Q: Which surface of the target does this binder cover?

A: A mostly helical face of a lysozyme inhibitor LprI-like N-terminal domain-containing protein from Enterobacterales, where leucines and a tyrosine lie among polar and charged side chains. All structures and binding effects here are computed, not measured.

Q: The target sequence is: MKTITLFLAVWLILTMKVYADDGCASQTSGSDILQCTLKAKQQAEASLNAAYSAAKKRVNNSSAADKNLAQNYLKTLLDSQRGWLKFRDGQCRLEAFLAEEGTNANNMLESKCVARMDNERVTQLAAMPYQ

The starting binder, a 90-residue minibinder, is: MKELSNEELQKEFEELKKDVKEAEGSDDEPVIGMFFATSFVFDLAKKAKKKNVKVSDEQMENLKKKFIKNGLDEDDADFAIKRLKEYLKQ

In silico complex, binder last:
Amino acid sequence: MKTITLFLAVWLILTMKVYADDGCASQTSGSDILQCTLKAKQQAEASLNAAYSAAKKRVNNSSAADKNLAQNYLKTLLDSQRGWLKFRDGQCRLEAFLAEEGTNANNMLESKCVARMDNERVTQLAAMPYQ
Amino acid sequence: MKELSNEELQKEFEELKKDVKEAEGSDDEPVIGMFFATSFVFDLAKKAKKKNVKVSDEQMENLKKKFIKNGLDEDDADFAIKRLKEYLKQ
């Protein structure tokens, strides 16, 4: 019984994470789903901005004695982030092809993709400048 | 084809500033970062295409100035405007 209870608790935690990732699917209308999706995108953009700013700060702090190293790292990071934005842009347009351009469904698909990719990038940025 | 007016651009940009404030949980005047700027130009291009509205070179320059005034450095503002032009062509 104790071991079964522990497994059930772990399973519930894992399913809660999955539901949080799909939290907009429970809305009752297409307009409400779109609004929920747009808010999730905006929150992911804020998280991405914060993660990028924090990564730049960590680079400057860890390289305070070597300004050339910090500048080279930050230039490489900027180049990487600009390339990543172009990649995200194209990927999310590809995912939105399931729906006709200009529709709410197309906007929803693109926004879901942007939110997902932003949150993945936050994790990557949080690891920088790597130890 | 109609052109995006100064008033319409300003309205969209004020909505961006409001959205940044809400997402960051701050009442302070927002610093518009590269990521919000990039998402703004993608959304602006989609709206312009749906409404069949042209975004003139003047309006792109006005938008660049709005980004810089709100804390985006010039290189990042140029990047965002380049993305706007590319997205409008697609």

How do they meet?

A: Binder helix 2 sets Met34 and Phe35 against target Tyr52 and Leu85. Helix 1 touches target Gln42, and helix 4 lies along target Arg82, Leu85 and Lys86. Each step mutates the template, meaning the best design so far.

Q: Does Phe35Trp raise, lower or preserve binding?

A: It lowers predicted binding. Binder Phe35 rests against target Leu48, Asn49, Tyr52, Gln81 and Leu85. Tryptophan loses Leu85, although binder Tyr87 gains contact with target Asp89. The larger ring may fit this site poorly.

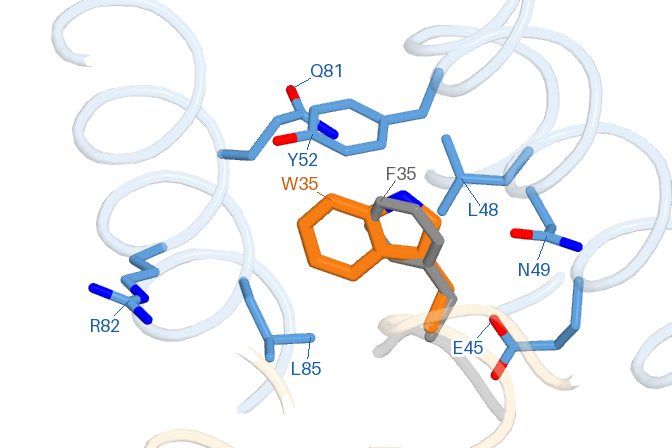
Phe35Trp, with the old side chain gray, the new one orange and target residues, including Leu48, Tyr52 and Leu85, blue. Throughout, dashed lines are the polar contacts of just the one model drawn; a bond that most other predictions lack is treated as absent in the text.

Q: Does Phe79Trp, in helix 4, retain, exceed or fall short of the template's binding?

A: It is predicted to exceed it, and becomes the template. Tryptophan keeps phenylalanine's contacts with target Arg82 and Leu85 and also reaches Lys86. Arginine and lysine have long hydrocarbon stems, which a broader ring can plausibly cover better. Elsewhere, binder Asp75 gains a salt bridge to target Arg82, while binder Asp43 comes near the similarly charged target Glu110.

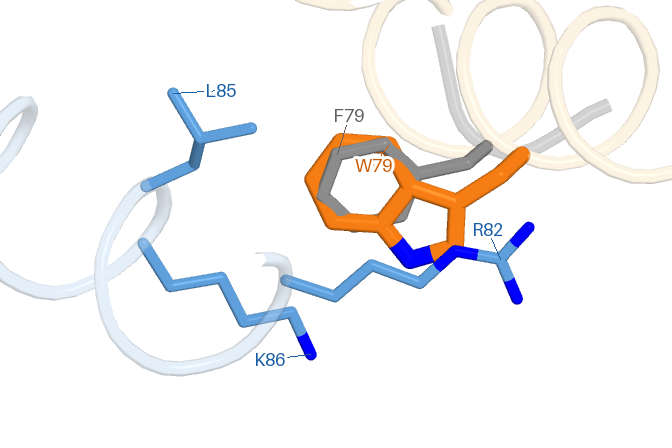
Phe79Trp beside target Arg82, Leu85 and Lys86.

Q: Would Thr38Ile/Lys46Ser, both in helix 2, bind less well than the template?

A: Yes, far less well in the prediction. Binder Thr38 only grazes target Leu85, Arg88 and Asp89, and isoleucine settles against Leu85. But serine loses binder Lys46's hydrogen bond to target Asn107 and its salt bridge to Glu110. That loss is a likely cause, though this step does not separate the mutations.

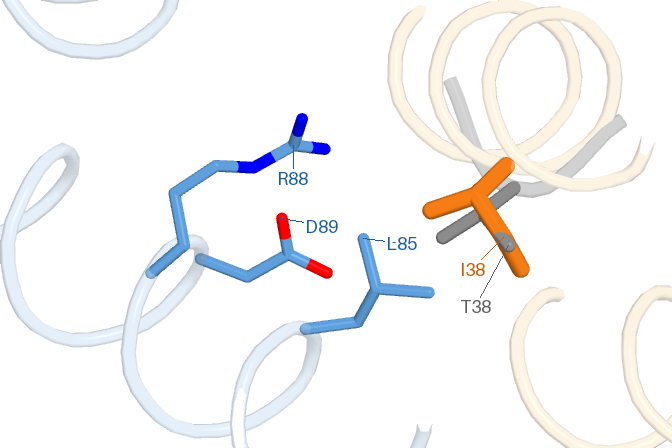
Thr38Ile beside target Leu85, Arg88 and Asp89.

Q: Does Asp76Pro compromise recognition of the target?

A: Yes, predicted recognition is severely compromised. Binder Asp76 forms a salt bridge with target Arg82. The variant cannot be placed reliably, so its contacts are unknown. Proline removes the charge and lacks a backbone amide hydrogen, so it may also disturb helix 4.

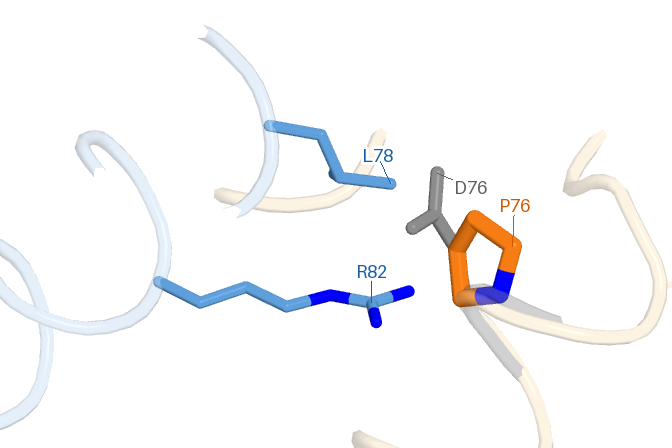
Asp76Pro laid onto the template's pose, with target Leu78 and Arg82.

Q: What does Trp79Tyr do to binding?

A: It lowers computed binding, so Trp79 stays. Tyrosine lies against target Arg82 and hydrogen-bonds to its backbone, but gives up Leu85 and Lys86. The new bond apparently does not repay the lost coverage.

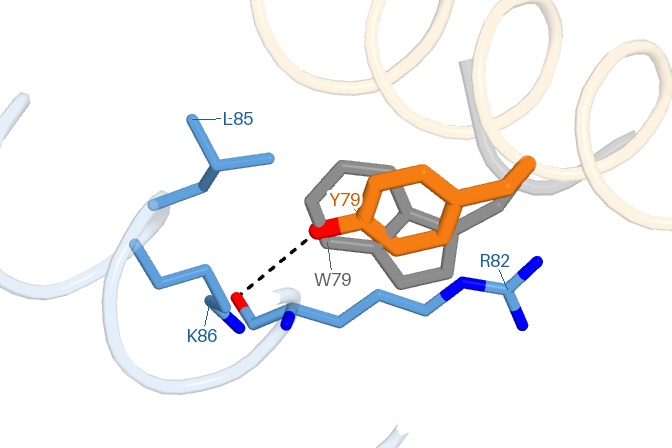
Trp79Tyr with target Arg82, Leu85 and Lys86.

Q: How does Phe36Tyr, in helix 2, compare with the template?

A: Its predicted binding falls short. Binder Phe36 touches target Glu45 and Ala46, whereas tyrosine touches Ala46 and Asn49. In this template, accommodating the hydroxyl may draw the ring off Glu45. Binder Asp43 is no longer near target Glu110, but any relief from repulsion seems insufficient.

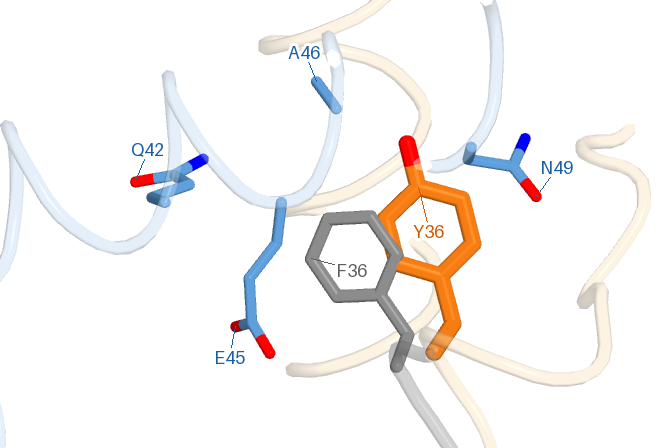
Phe36Tyr with target Gln42, Glu45, Ala46 and Asn49.

Q: Would Ala23Tyr/Trp79Asp bind less well than the template?

A: Yes, it is expected to bind much less well. In the template, binder Ala23 in helix 1 meets target Gln42, and Trp79 covers target Arg82, Leu85 and Lys86. No dependable arrangement emerges for the variant. Losing the large ring or crowding helix 1 could each be responsible.

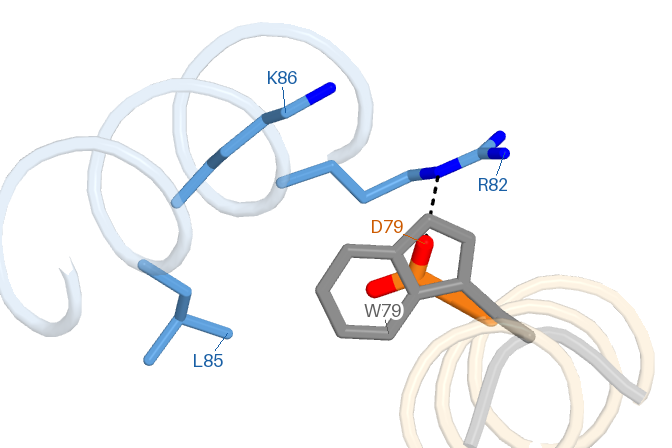
Trp79Asp with target Arg82, Leu85 and Lys86.

Q: Does Phe36Asp/Trp79Phe compromise recognition?

A: Yes, modelled recognition suffers greatly. Aspartate hydrogen-bonds to target Asn49 but loses the ring's packing against Glu45 and Ala46, and phenylalanine at binder position 79 no longer reaches target Lys86. Binder Ala23 also leaves target Gln42, and binder Asp75 loses its salt bridge to target Arg82. Undoing the earlier gain probably contributes, as may putting an acid near target Glu45.

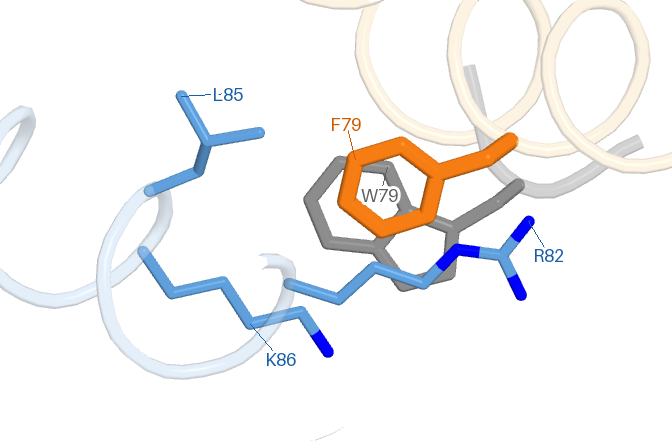
Trp79Phe with target Arg82, Leu85 and Lys86.

Q: Does Met34Ile/Glu86Gln raise, lower or preserve binding?

A: The pair lowers predicted binding. Binder Met34 lies against target Tyr52, Leu78 and Leu85, while isoleucine merely brushes Leu85. In helix 4, binder Glu86 hardly reaches target Lys86, and glutamine makes no lasting contact. The shorter reach of isoleucine is the likelier cause, though it is not isolated.

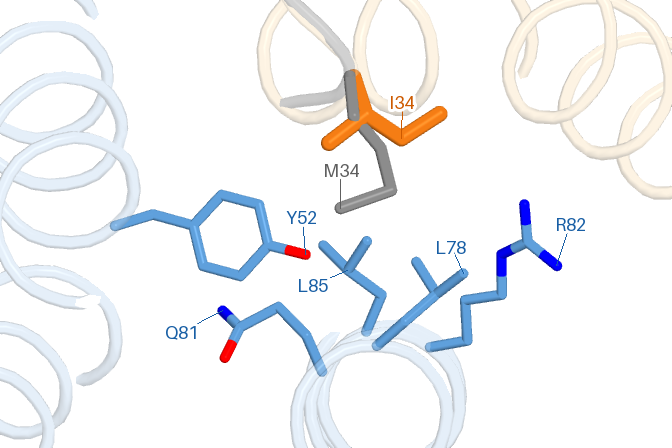
Met34Ile among target residues including Tyr52, Leu78 and Leu85.

Q: Does Lys46Leu retain, exceed or fall short of the template's binding?

A: It falls far short in the prediction. Leucine can make neither the hydrogen bond to target Asn107 nor the salt bridge to Glu110, and only skims Glu101. Since this mutation comes alone, it suggests that lysine's charged tip matters at this polar site.

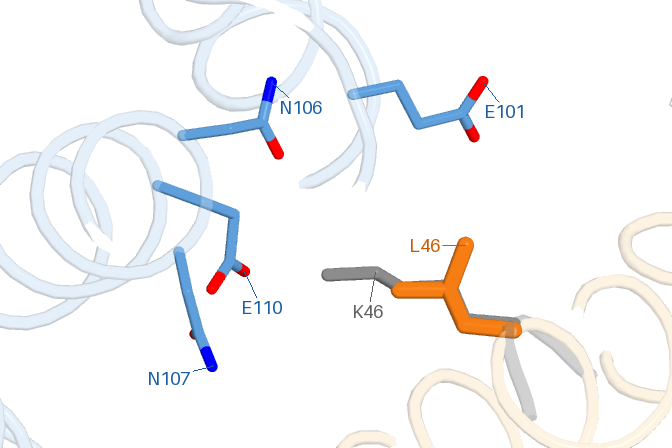
Lys46Leu with target Glu101, Asn106, Asn107 and Glu110.

Q: Would Ala23His/Phe36Lys bind less well than the template?

A: Yes, predicted binding is far weaker. Histidine trades alanine's contact with target Gln42 for Gln43 and Ala46, and binder Asp19 loses its hydrogen bond to target Gln42. Like the phenylalanine it replaces, lysine touches target Glu45 and Ala46, but it forms no salt bridge. Either a disturbed helix 1 or the missing ring could explain the drop.

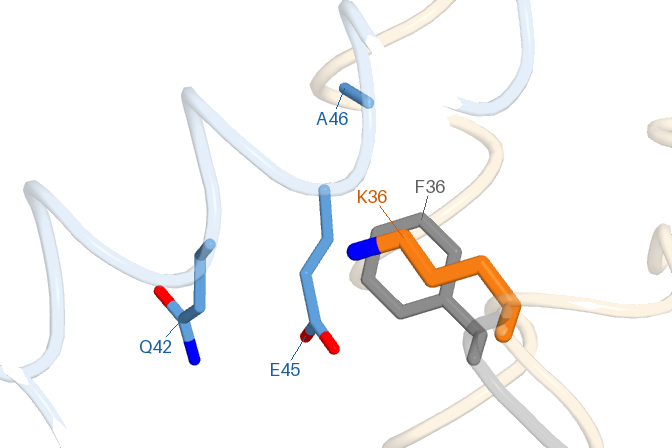
Phe36Lys with target Gln42, Glu45 and Ala46.

Q: Does Ser39His/Lys46Ser compromise recognition?

A: Yes, modelled recognition is severely compromised. In the template, Ser39 in binder helix 2 hydrogen-bonds to target Glu45, and binder Lys46 engages target Asn107 and Glu110. The variant's placement is too uncertain to give contacts. Losing the lysine might suffice, so histidine's own effect is unknown.

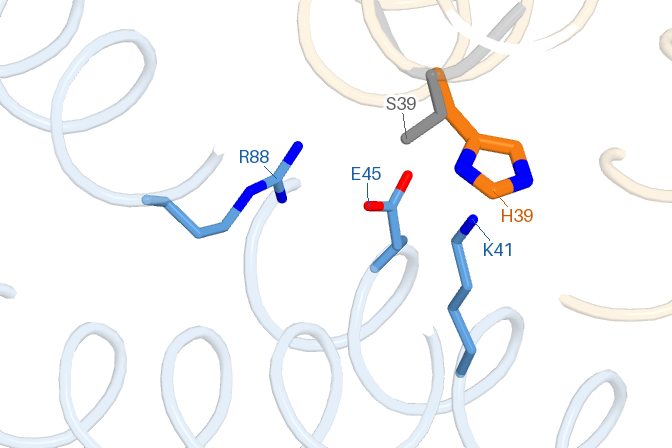
Ser39His laid onto the template's pose, with target Lys41, Glu45 and Arg88.

Q: Does Phe35Gln/Thr38Ser raise, lower or preserve binding?

A: It raises predicted binding greatly, and both mutations enter the template. Glutamine keeps phenylalanine's contacts with target Leu48, Tyr52 and Leu85, but not Asn49 or Gln81. Serine, like threonine, only grazes target Leu85 and Asp89. Binder Met34 gains target Arg82, and binder Phe36 gains target Asn49. Slimmer side chains may let helix 2 settle better, but neither mutation can be credited alone.

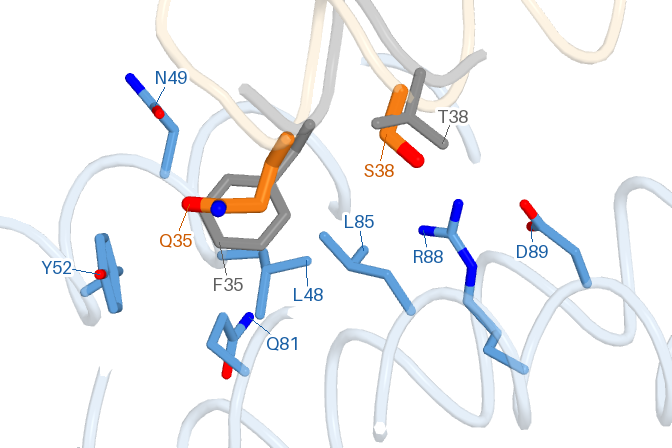
Phe35Gln/Thr38Ser among target residues including Leu48, Tyr52, Leu85 and Asp89.

Q: How does Met34Leu compare with this template?

A: It retains about the same predicted binding, and Met34 stays. Methionine touches target Tyr52, Leu78, Gln81 and Arg82; leucine touches Tyr52 and Leu85. A hydrophobic side chain that reaches Tyr52, as isoleucine does not, may be enough.

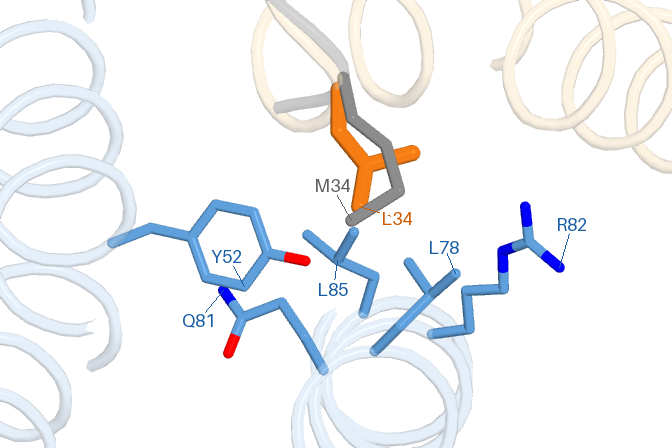
Met34Leu among target residues including Tyr52, Leu78 and Leu85.

Q: Would Glu24Ile/Tyr87Lys bind less well?

A: No, it is expected to bind about as well, and the template is unchanged. Binder position 24, in helix 1, swaps a glancing contact with target Asn49 for one with Ala46. In helix 4, lysine loses tyrosine's hydrogen bond and packing with target Asp89 and sits near the positive target Arg93, which loses its bond to binder Gln90. Possibly compensating, binder Arg83 gains a salt bridge to target Asp89, and binder Ala23 a backbone hydrogen bond to target Gln43.

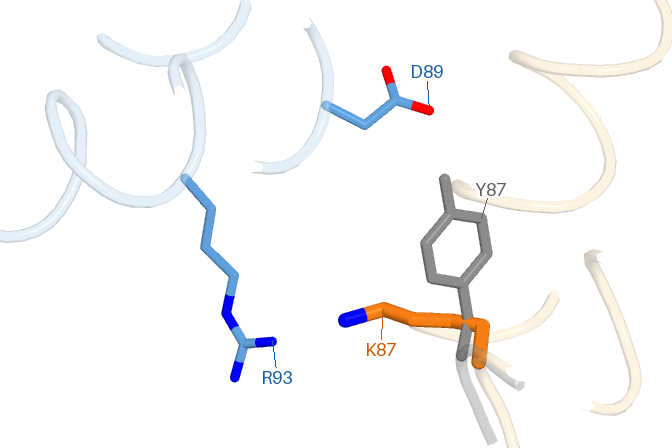
Tyr87Lys with target Asp89 and Arg93.

Q: Does Glu86Asp compromise recognition?

A: No, predicted recognition is essentially unaffected, and the mutation is not kept. Binder Glu86 only brushes target Lys86, so the shorter acid, which makes no stable contact, seems to have little to lose.

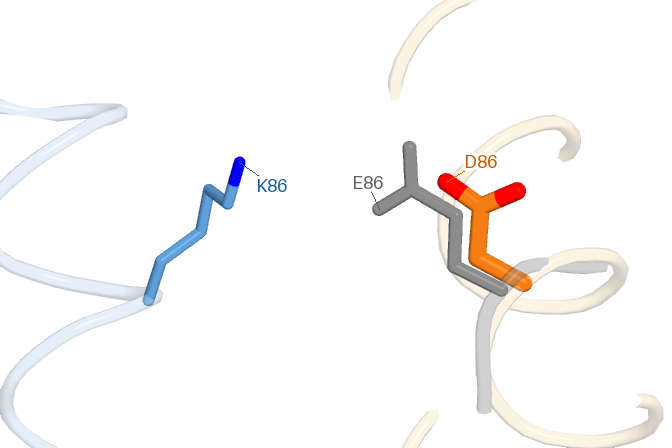
Glu86Asp with target Lys86.

Q: On the present template, does Phe36Tyr raise, lower or preserve binding?

A: It raises predicted binding and is kept. Both rings lie against target Glu45, Ala46 and Asn49, so the contacts do not explain the gain. Unlike in the earlier step, tyrosine retains Glu45, suggesting that Phe35Gln/Thr38Ser changes how the ring can sit.

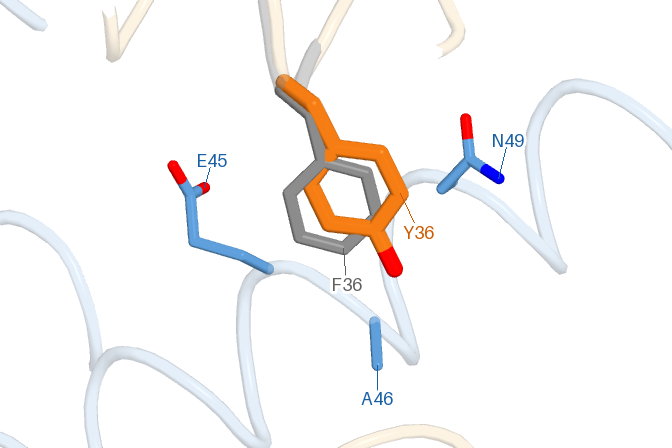
Phe36Tyr with target Glu45, Ala46 and Asn49.

Q: Which design is best overall?

A: The one carrying Phe35Gln/Phe36Tyr/Thr38Ser/Phe79Trp, which is predicted to bind far better than the start, with a confidently modelled interface. Its sequence is: MKELSNEELQKEFEELKKDVKEAEGSDDEPVIGMQYASSFVFDLAKKAKKKNVKVSDEQMENLKKKFIKNGLDEDDADWAIKRLKEYLKQ

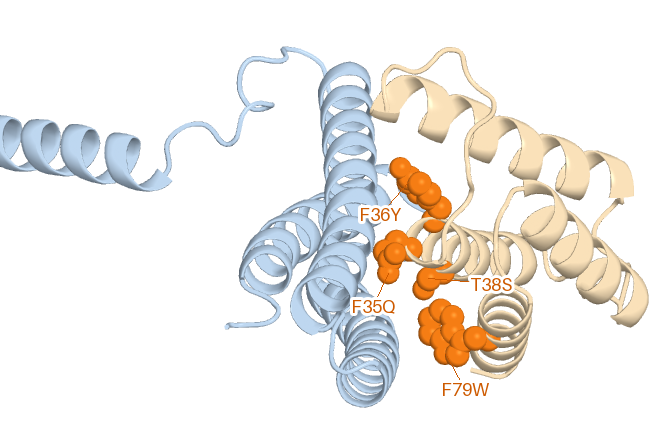
The whole final complex, with the target pale blue, the binder pale orange and side chains that differ from the start as orange spheres.

Q: What does this target want from a binder?

A: The predictions favor tryptophan at binder position 79, over target Arg82 and Leu85, and lysine at 46, facing target Asn107 and Glu110. They favor methionine or leucine at 34 against target Tyr52, and binder Gln35 paired with Ser38. Position 36 does best with an aromatic ring along target Glu45 and Ala46, with tyrosine preferred only alongside that pair. The best design also keeps Asp75 and Asp76 beside target Arg82, and binder Ser39 hydrogen-bonded to target Glu45 and Arg88.

The predictions disfavor removing binder Lys46, shrinking Trp79, tryptophan at 35 and proline at 76. Bulk at 23 and charge at 36 also look unfavorable, though these appear only in combined mutations.